The target is a putative quinol monooxygenase from Microbacteriaceae.

Target sequence: MTYLLINKLTTQPGKRDEVTQILLTSGAAFDDQEACLMSLVSHDTNEDDVVWVQDVWTDRAAHERAMADPRMQEYVRAAIPLLAGMPEQHEIVVAGGKIPFDLG

Starting nanobody, numbered sequentially rather than by an antibody scheme: DVQLQESGGGSVQAGGSLTLSCTASGLTGNIYDMGWYRQAPGKERELIATIYPDGTLRYKDSVQGRFIITRDNTGDNTKSTVTLQMNRLKPEDTAVYYCNTVRPSRFQFTWGQGTRVTVSS

This is the structural model for those sequences.
């Protein structure tokens, strides 16, 4: 199944750009991850301290393996003290749509 | 869910040693990263040492060779005790030290209460 992972990160005041850079750098470091079909880091248009992360993965196990990599976790751990709290997280199955990837 | 209890800390002269301990409970297996951050007065909290489920260790360059992180899990993996042995302490190591756990697949993290370490010159 194809999964969409939606994360809403609320940052400490003034830290949105720093968190954004960490997230973009980690994504670029793993660009050849075949199981990650799409990854977006977005700024909320109304809340200056909110970053949205949306990933599309071919399966849950592939995402779990990627996140378990200590190199990925170094970026996560660098970001954690810059956050104002626990991210809001949603895991949903892609049923279809106008998308830049095949659902198989 | 996950609860952290830190212990150790205190005051020591430069060149001395201290051991910090952090016990995590409410774990659901050997799937949690555990580590230590520190925050010096007027500075941001920084990651200094991490131990991963597969035994991989990571240290910040400024503590490499002086600090040793170790982990001991209960047999059912519902509790984990992480120890930070801090050797050859410098005044620059003065900070509040925070234990932290992360469940990687869910961005679930928990902070400890913080443990003060003071290193006198």
């Amino acid at each position: 199944m194809t999964y969409l992972l939606i994360n809403k990160l609320t940052t400490q005041p003034g830290k949105r750009d720093e968190v954004t850079q960490i997230l973009l750098t980690s994504g670029a470091a793993f660009d050849d991850q075949e199981a990650c079909l799409m990854s977006l880091v977005s700024h909320d248009t109304n809340e200056d301290d909110v970053v949205w992360v949306q990933d599309v993965w071919t399966d849950r196990a592939a995402h779990e393996r990627a996140m378990a990599d200590p190199r990925m976790q170094e970026y996560v751990r660098a970001a954690i003290p810059l956050l104002a709290g626990m991210p809001e997280q949603h895991e949903i199955v892609v049923a279809g749509g106008k998308i830049p990837f095949d659902l198989g | 869910d996950v609860q952290l209890q830190e212990s150790g800390g205190g005051s020591v002269q430069a060149g001395g040693s201290l051991t910090l301990s952090c016990t995590a409970s409410g774990l659901t297996g050997n799937i949690y990263d555990m580590g230590w951050y520190r925050q010096a007065p007027g500075k941001e909290r920084e990651l200094i040492a991490t131990i991963y489920p597969d035994g991989t260790l990571r240290y910040k360059d400024s503590v490499q060779g002086r600090f040793i992180i170790t982990r001991d899990n209960t047999g059912d993996n519902t509790k984990s005790t992480v120890t930070l042995q801090m050797n050859r302490l410098k005044p620059e190591d003065t900070a509040v030290y925070y234990c932290n756990t992360v469940r990687p697949s869910r961005f679930q993290f928990t902070w400890g209460q913080g443990t003060r370490v003071t290193v006198s010159s």

All structures and binding outcomes here are computed predictions, not experimental measurements.

## Ser105Arg/Phe109Pro

Both changes lay in the binder's CDR3, where Ser105 grazed the target's His63, Glu64 and Met67, and Phe109 rested against its Ile80, Leu83 and Met86. The mutant ranked far worse than the starting design. It could not be placed reliably on the target, leaving no contacts to explain the result.

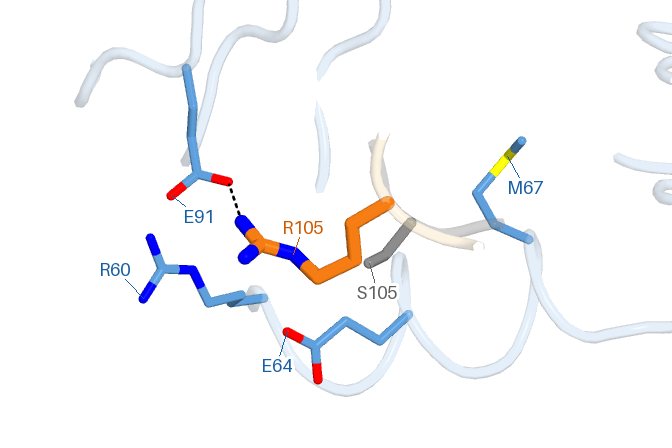
Ser105Arg near the target's Arg60, Glu64, Met67 and Glu91, with the old side chain gray, the new one orange and target residues blue. These views use one predicted model apiece and draw its polar contacts as dashes; some don't hold up in repeat predictions, and the text doesn't count them.

## Tyr52Ser/Pro104Ile/Phe109Pro

This mutant paired Phe109Pro with changes to CDR2's Tyr52, which touched the target's Pro70 and Gln73, and CDR3's Pro104, which touched its Met67 and Gln73. It ranked better and became the best design so far. The binder shifted: Ser52 hydrogen-bonded to the target's Arg77, Ile104 met its Gln73, Val76 and Arg77, and Pro109 met its Ile80, Met86 and Pro87. Framework residues Tyr37 and Leu47 lost contact with that arginine. The new arrangement may have suited CDR3's nonpolar side chains, although no single change could be credited.

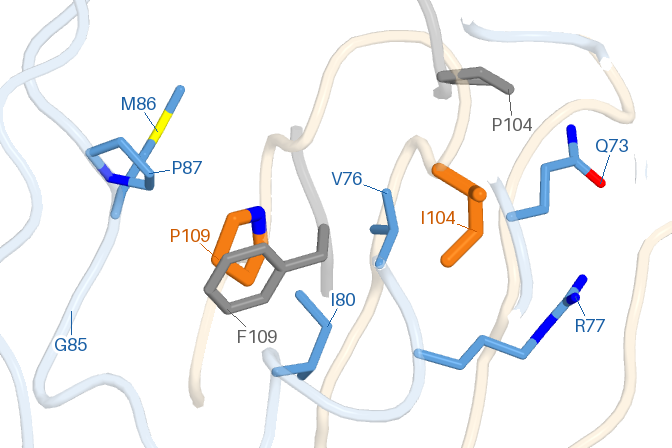
Phe109Pro and Pro104Ile with the target's Gln73, Val76, Arg77, Ile80, Met86 and Pro87.

## Pro109Ile

The newly introduced proline, lying against the target's Ile80, Met86 and Pro87, was replaced alone. The result was a much poorer predicted binder. Of those partners, Ile109 kept only Pro87. Nearby, the binder's Phe107 lost the target's Ala79 and Ile80, and its Gln108 lost a hydrogen bond to the target's Gln89. Proline restricts the backbone, and probably held these neighbors in position.

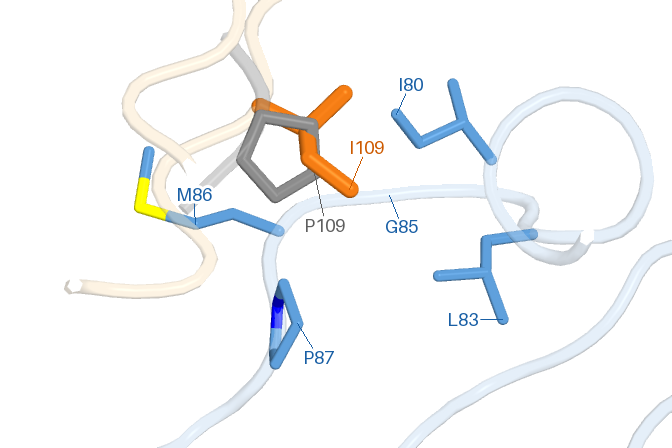
Pro109Ile beside the target's Ile80, Leu83, Met86 and Pro87.

## Thr28Ser/Ser105Arg

Thr28 in CDR1 had no stable contact with the target, while Ser105 only brushed the target's Met67. The mutant ranked higher, and both changes were carried forward. Ser28 remained out of contact, whereas Arg105 reached the target's Ala68, so the longer side chain was the likelier, though unproven, contributor. Ser105Arg and Phe109Pro had ranked poorly together in the first mutant, suggesting that their value depended on the surrounding sequence.

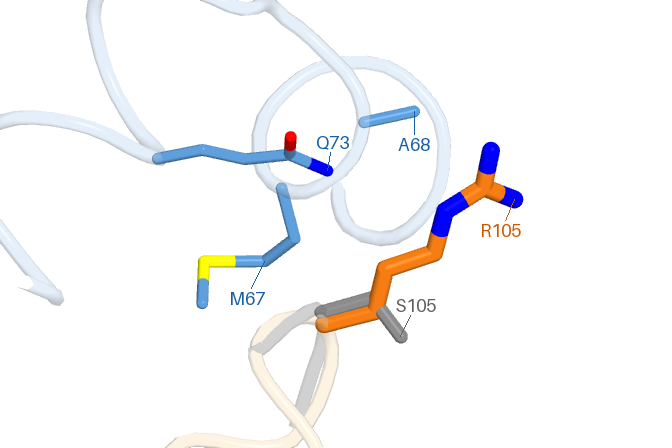
Ser105Arg near the target's Met67, Ala68 and Gln73.

## Tyr32Val/Ser52Met

Tyr32 in CDR1 made no lasting target contact, and Ser52 hydrogen-bonded to the target's Arg77. By the model, this mutant was far less likely to bind, and its position was uncertain. Methionine lacks serine's hydroxyl, but removing the aromatic ring from CDR1 could equally have disturbed the binder's own loops.

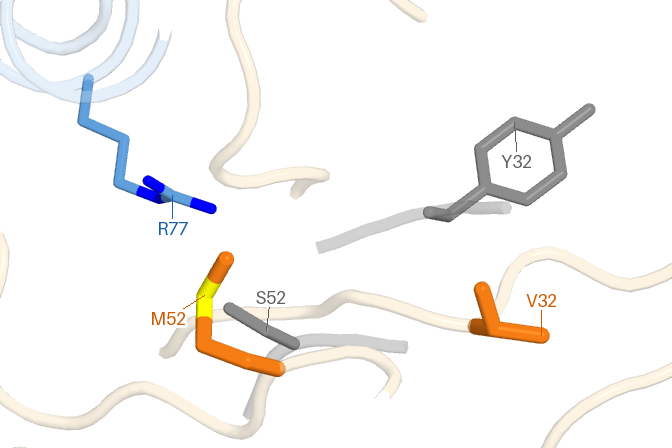
Tyr32Val and Ser52Met, laid onto the earlier design's pose, with the target's Arg77.

## Val102Phe/Ile104Val

In CDR3, Val102 lay against the target's Ile80, and Ile104 against its Gln73 and Val76. The pair of changes was expected to hurt greatly. No dependable complex emerged. Phenylalanine may have been too bulky beside the target's helix, though the shortening at 104 was not tested separately.

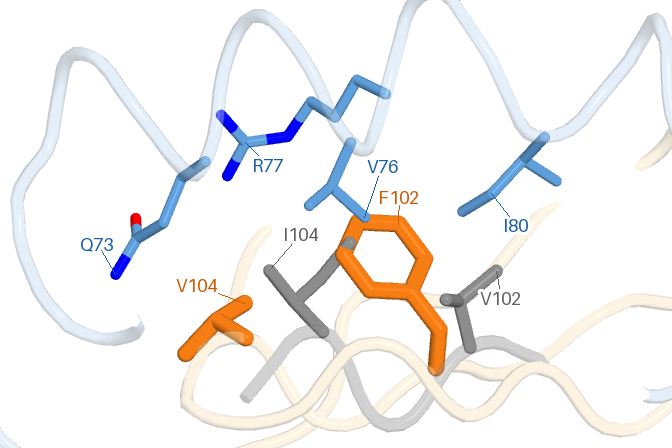
Ile104Val and Val102Phe with the target's Gln73, Val76, Arg77 and Ile80.

## Asp33Glu/Arg58Asp

Asp33 in CDR1 formed a salt bridge with the target's Arg77. Arg58 in CDR2 formed another with the target's Glu74, while also lying against the like-charged Arg77. The mutant ranked far lower, with no convincing placement. Aspartate at 58 would face the target's Glu74 with the same charge, a plausible cause, and the longer acid at 33 may also have fitted poorly.

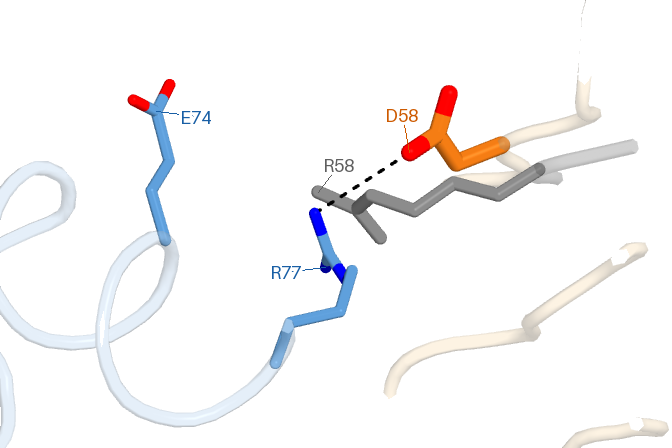
Arg58Asp beside the target's Glu74 and Arg77.

## Arg103Asn

Arg103 sat in CDR3 without steadily touching the target. Its replacement gave a much better predicted binder, which became the best design so far. Asn103 made no steady contact either, but the interface adjusted elsewhere. The binder's Arg45 gained a hydrogen bond to the backbone of the target's Leu83, Leu47 met the target's Pro81, and Phe107's backbone hydrogen-bonded to the target's Gln89. Some contacts disappeared, including that of Arg105 with the target's Ala68. The benefit was presumably indirect, perhaps through loop shape or reduced positive charge in an arginine-rich CDR3.

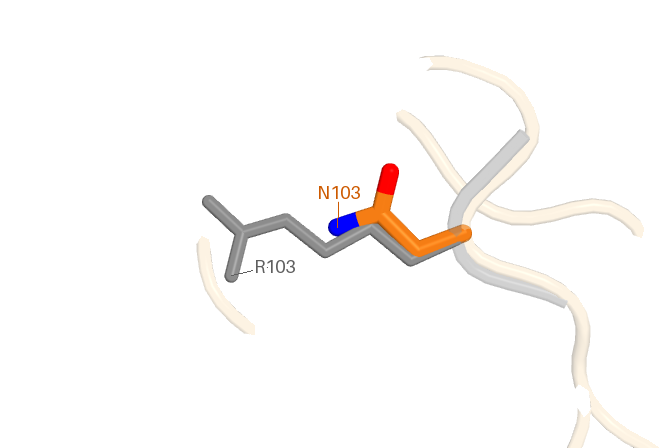
Arg103Asn, with no target residue close enough to be drawn.

## Pro53Leu/Arg58Leu/Ile104Lys

Pro53 in CDR2 skimmed the target's Arg77, Arg58 paired with its Glu74, and Ile104 lay along its Gln73, Val76 and Arg77. This mutant ranked far worse and could not be positioned with confidence. Removing the charge at 58 and adding one near the target's Val76 and Arg77 were both plausible, but inseparable, causes.

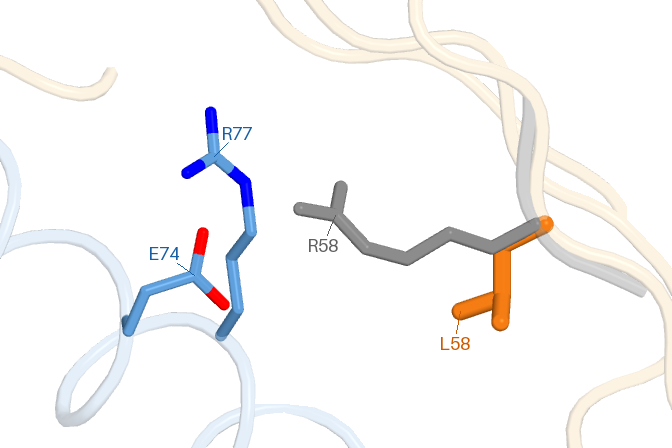
Arg58Leu, laid onto the earlier design's pose, with the target's Glu74 and Arg77.

## Arg105Phe/Arg106Phe/Phe107Trp

Arg105 now touched the target's Met67, and the backbones of Arg106 and Phe107 hydrogen-bonded to its Gln89. Phe107's ring nestled among the target's Leu9, Val76, Ala79, Ile80, Leu83 and Pro87. The model judged the mutant far less likely to bind and found no reliable pose. Tryptophan may have overfilled this hydrophobic pocket, or the consecutive aromatic residues may have reshaped the loop.

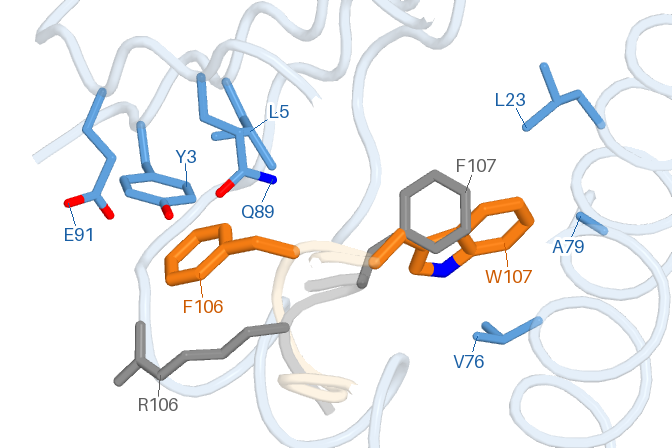
Phe107Trp and Arg106Phe with the target's Tyr3, Leu5, Leu23, Val76, Ala79, Gln89 and Glu91.

## Arg105Ala/Pro109Leu

These changes replaced the residues resting on the target's Met67 and on its Ile80, Met86 and Pro87, respectively. Together they were expected to hurt considerably. Ala105 only grazed the target, while Leu109 kept proline's partners. However, Phe107 lost the target's Ala79, and both Phe107 and Gln108 lost hydrogen bonds to its Gln89. The resemblance to Pro109Ile suggested that proline contributed loop geometry as well as nonpolar surface.

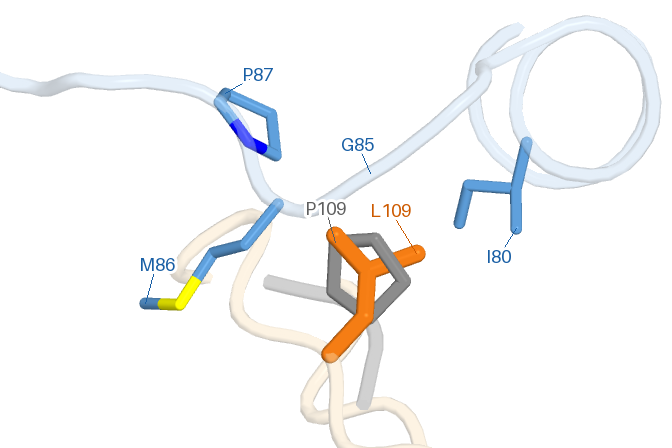
Pro109Leu beside the target's Ile80, Gly85, Met86 and Pro87.

## Ser52Leu/Arg105Gly

By this stage Ser52 only lightly touched the target's Arg77, while Arg105 still lay against its Met67. The mutant was a far poorer predicted binder. Leu52 brushed the target's Pro70, Gln73 and Arg77, and Gly105 made a backbone hydrogen bond to its Gln89, but Phe107 again lost the target's Ala79. Glycine's flexibility may have loosened the loop.

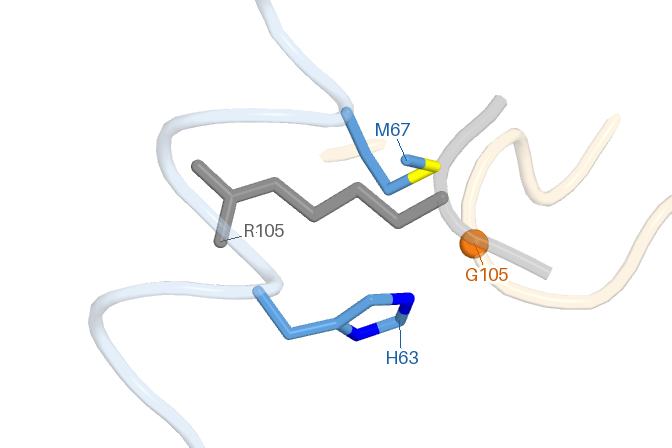
Arg105Gly, with the old binder laid onto the new pose, near the target's His63 and Met67.

## Arg58Tyr

Here the only change was to the CDR2 arginine that paired with the target's Glu74. The mutant ranked far lower and lacked a credible placement. Tyrosine can donate a hydrogen bond but carries no positive charge, which the earlier aspartate and leucine mutants had also lacked.

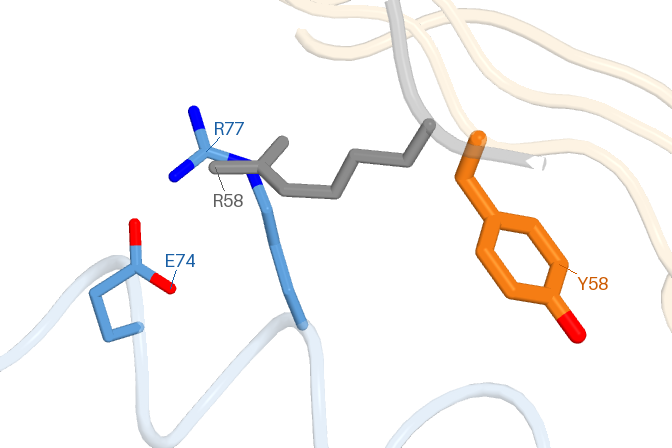
Arg58Tyr beside the target's Glu74 and Arg77.

## Pro53Ser/Arg58Lys

Pro53, at the edge of the target's Arg77, was changed together with Arg58, the partner of its Glu74. The ranking was essentially unchanged, and the best design so far was retained. Ser53 made no steady contact, and Lys58 only just reached the target's Glu74. Positive charge in this region therefore seemed more important than the exact salt bridge.

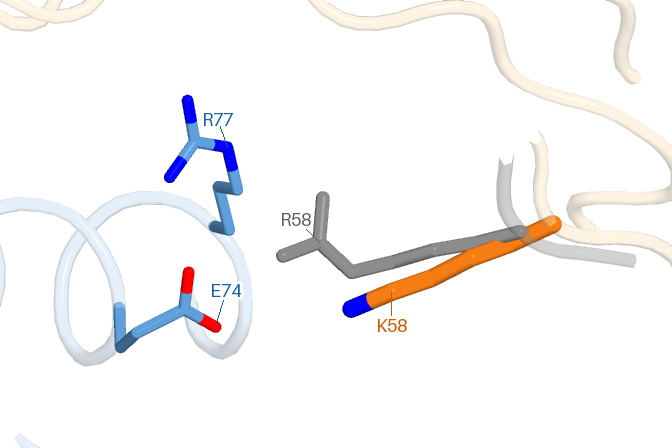
Arg58Lys beside the target's Glu74 and Arg77.

## Arg105Glu/Phe107Tyr/Pro109Ile

These CDR3 changes affected the contact with the target's Met67, the ring in its hydrophobic pocket, and the proline against its Ile80, Met86 and Pro87. The mutant ranked far worse, without a trustworthy pose. Pro109Ile had already been very unfavorable alone, so any further cost of reversing the charge at 105 or burying a hydroxyl at 107 remained unknown.

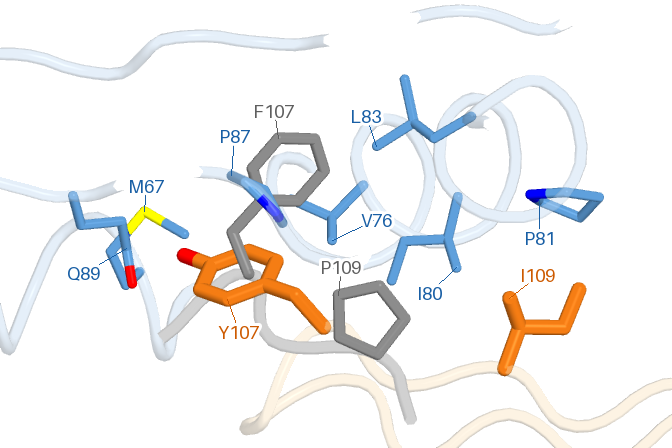
Phe107Tyr and Pro109Ile with the target's Met67, Val76, Ile80, Leu83, Pro87 and Gln89.

## Ser52Leu/Ile104Pro

Ser52 sat at the margin of the target's Arg77, and Ile104 contacted its Gln73, Val76 and Arg77. This mutant was about as likely to bind, by the model, and was not adopted. Leu52 settled against the target's Arg77, while Pro104 kept only its Gln73, so a gain may have offset a loss. The tolerance of leucine here pointed toward glycine as the problem in Ser52Leu/Arg105Gly.

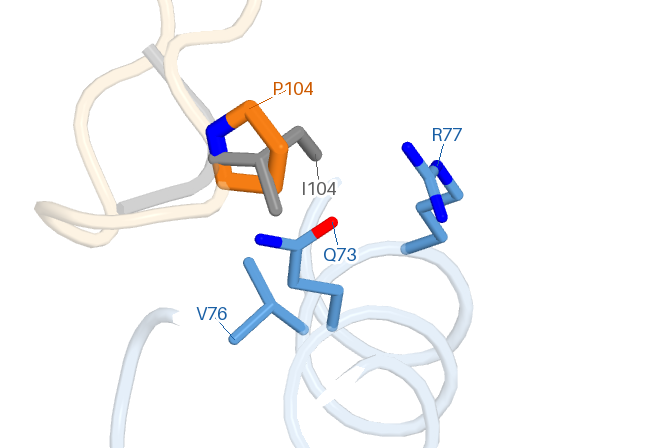
Ile104Pro beside the target's Gln73, Val76 and Arg77.

## The final design

The best design overall was the one reached with Arg103Asn, carrying Thr28Ser/Tyr52Ser/Arg103Asn/Pro104Ile/Ser105Arg/Phe109Pro. It ranked far better than the start and had a confidently predicted interface.

Final sequence: DVQLQESGGGSVQAGGSLTLSCTASGLSGNIYDMGWYRQAPGKERELIATISPDGTLRYKDSVQGRFIITRDNTGDNTKSTVTLQMNRLKPEDTAVYYCNTVNIRRFQPTWGQGTRVTVSS

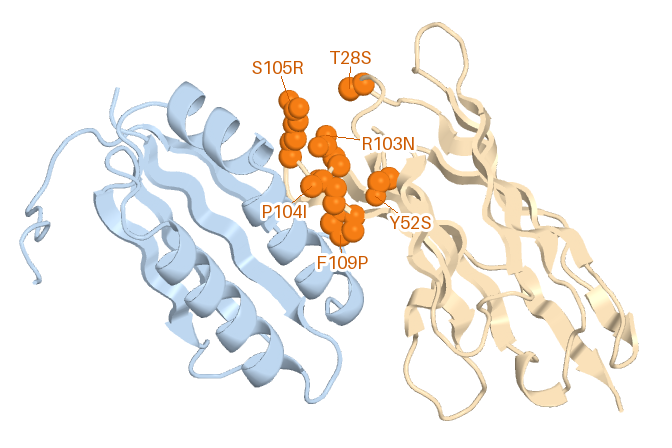
The final complex, with the target pale blue, the binder pale orange and side chains that differ from the start as orange spheres.

The predictions favored a nonpolar CDR3 surface around the target's Ile80. Phenylalanine at binder position 107 filled the pocket, flanked by Val102, Ile104 and framework Trp111, while proline at 109 appeared to support hydrogen bonds from the loop to the target's Gln89. Around this core, the model favored arginine at 105 near the target's Met67, asparagine over arginine at 103, and arginine or lysine at 58 facing the target's Glu74. The binder's Asp33 and Glu44 supplied salt bridges to the target's Arg77 and Lys15.

The clearest things to avoid, by these predictions, were losing the positive charge at 58 and exchanging Pro109 for a branched aliphatic residue. Larger rings at 102 or 107, lysine at 104, and alanine or glycine at 105 were also disfavored, although only in combination with other changes.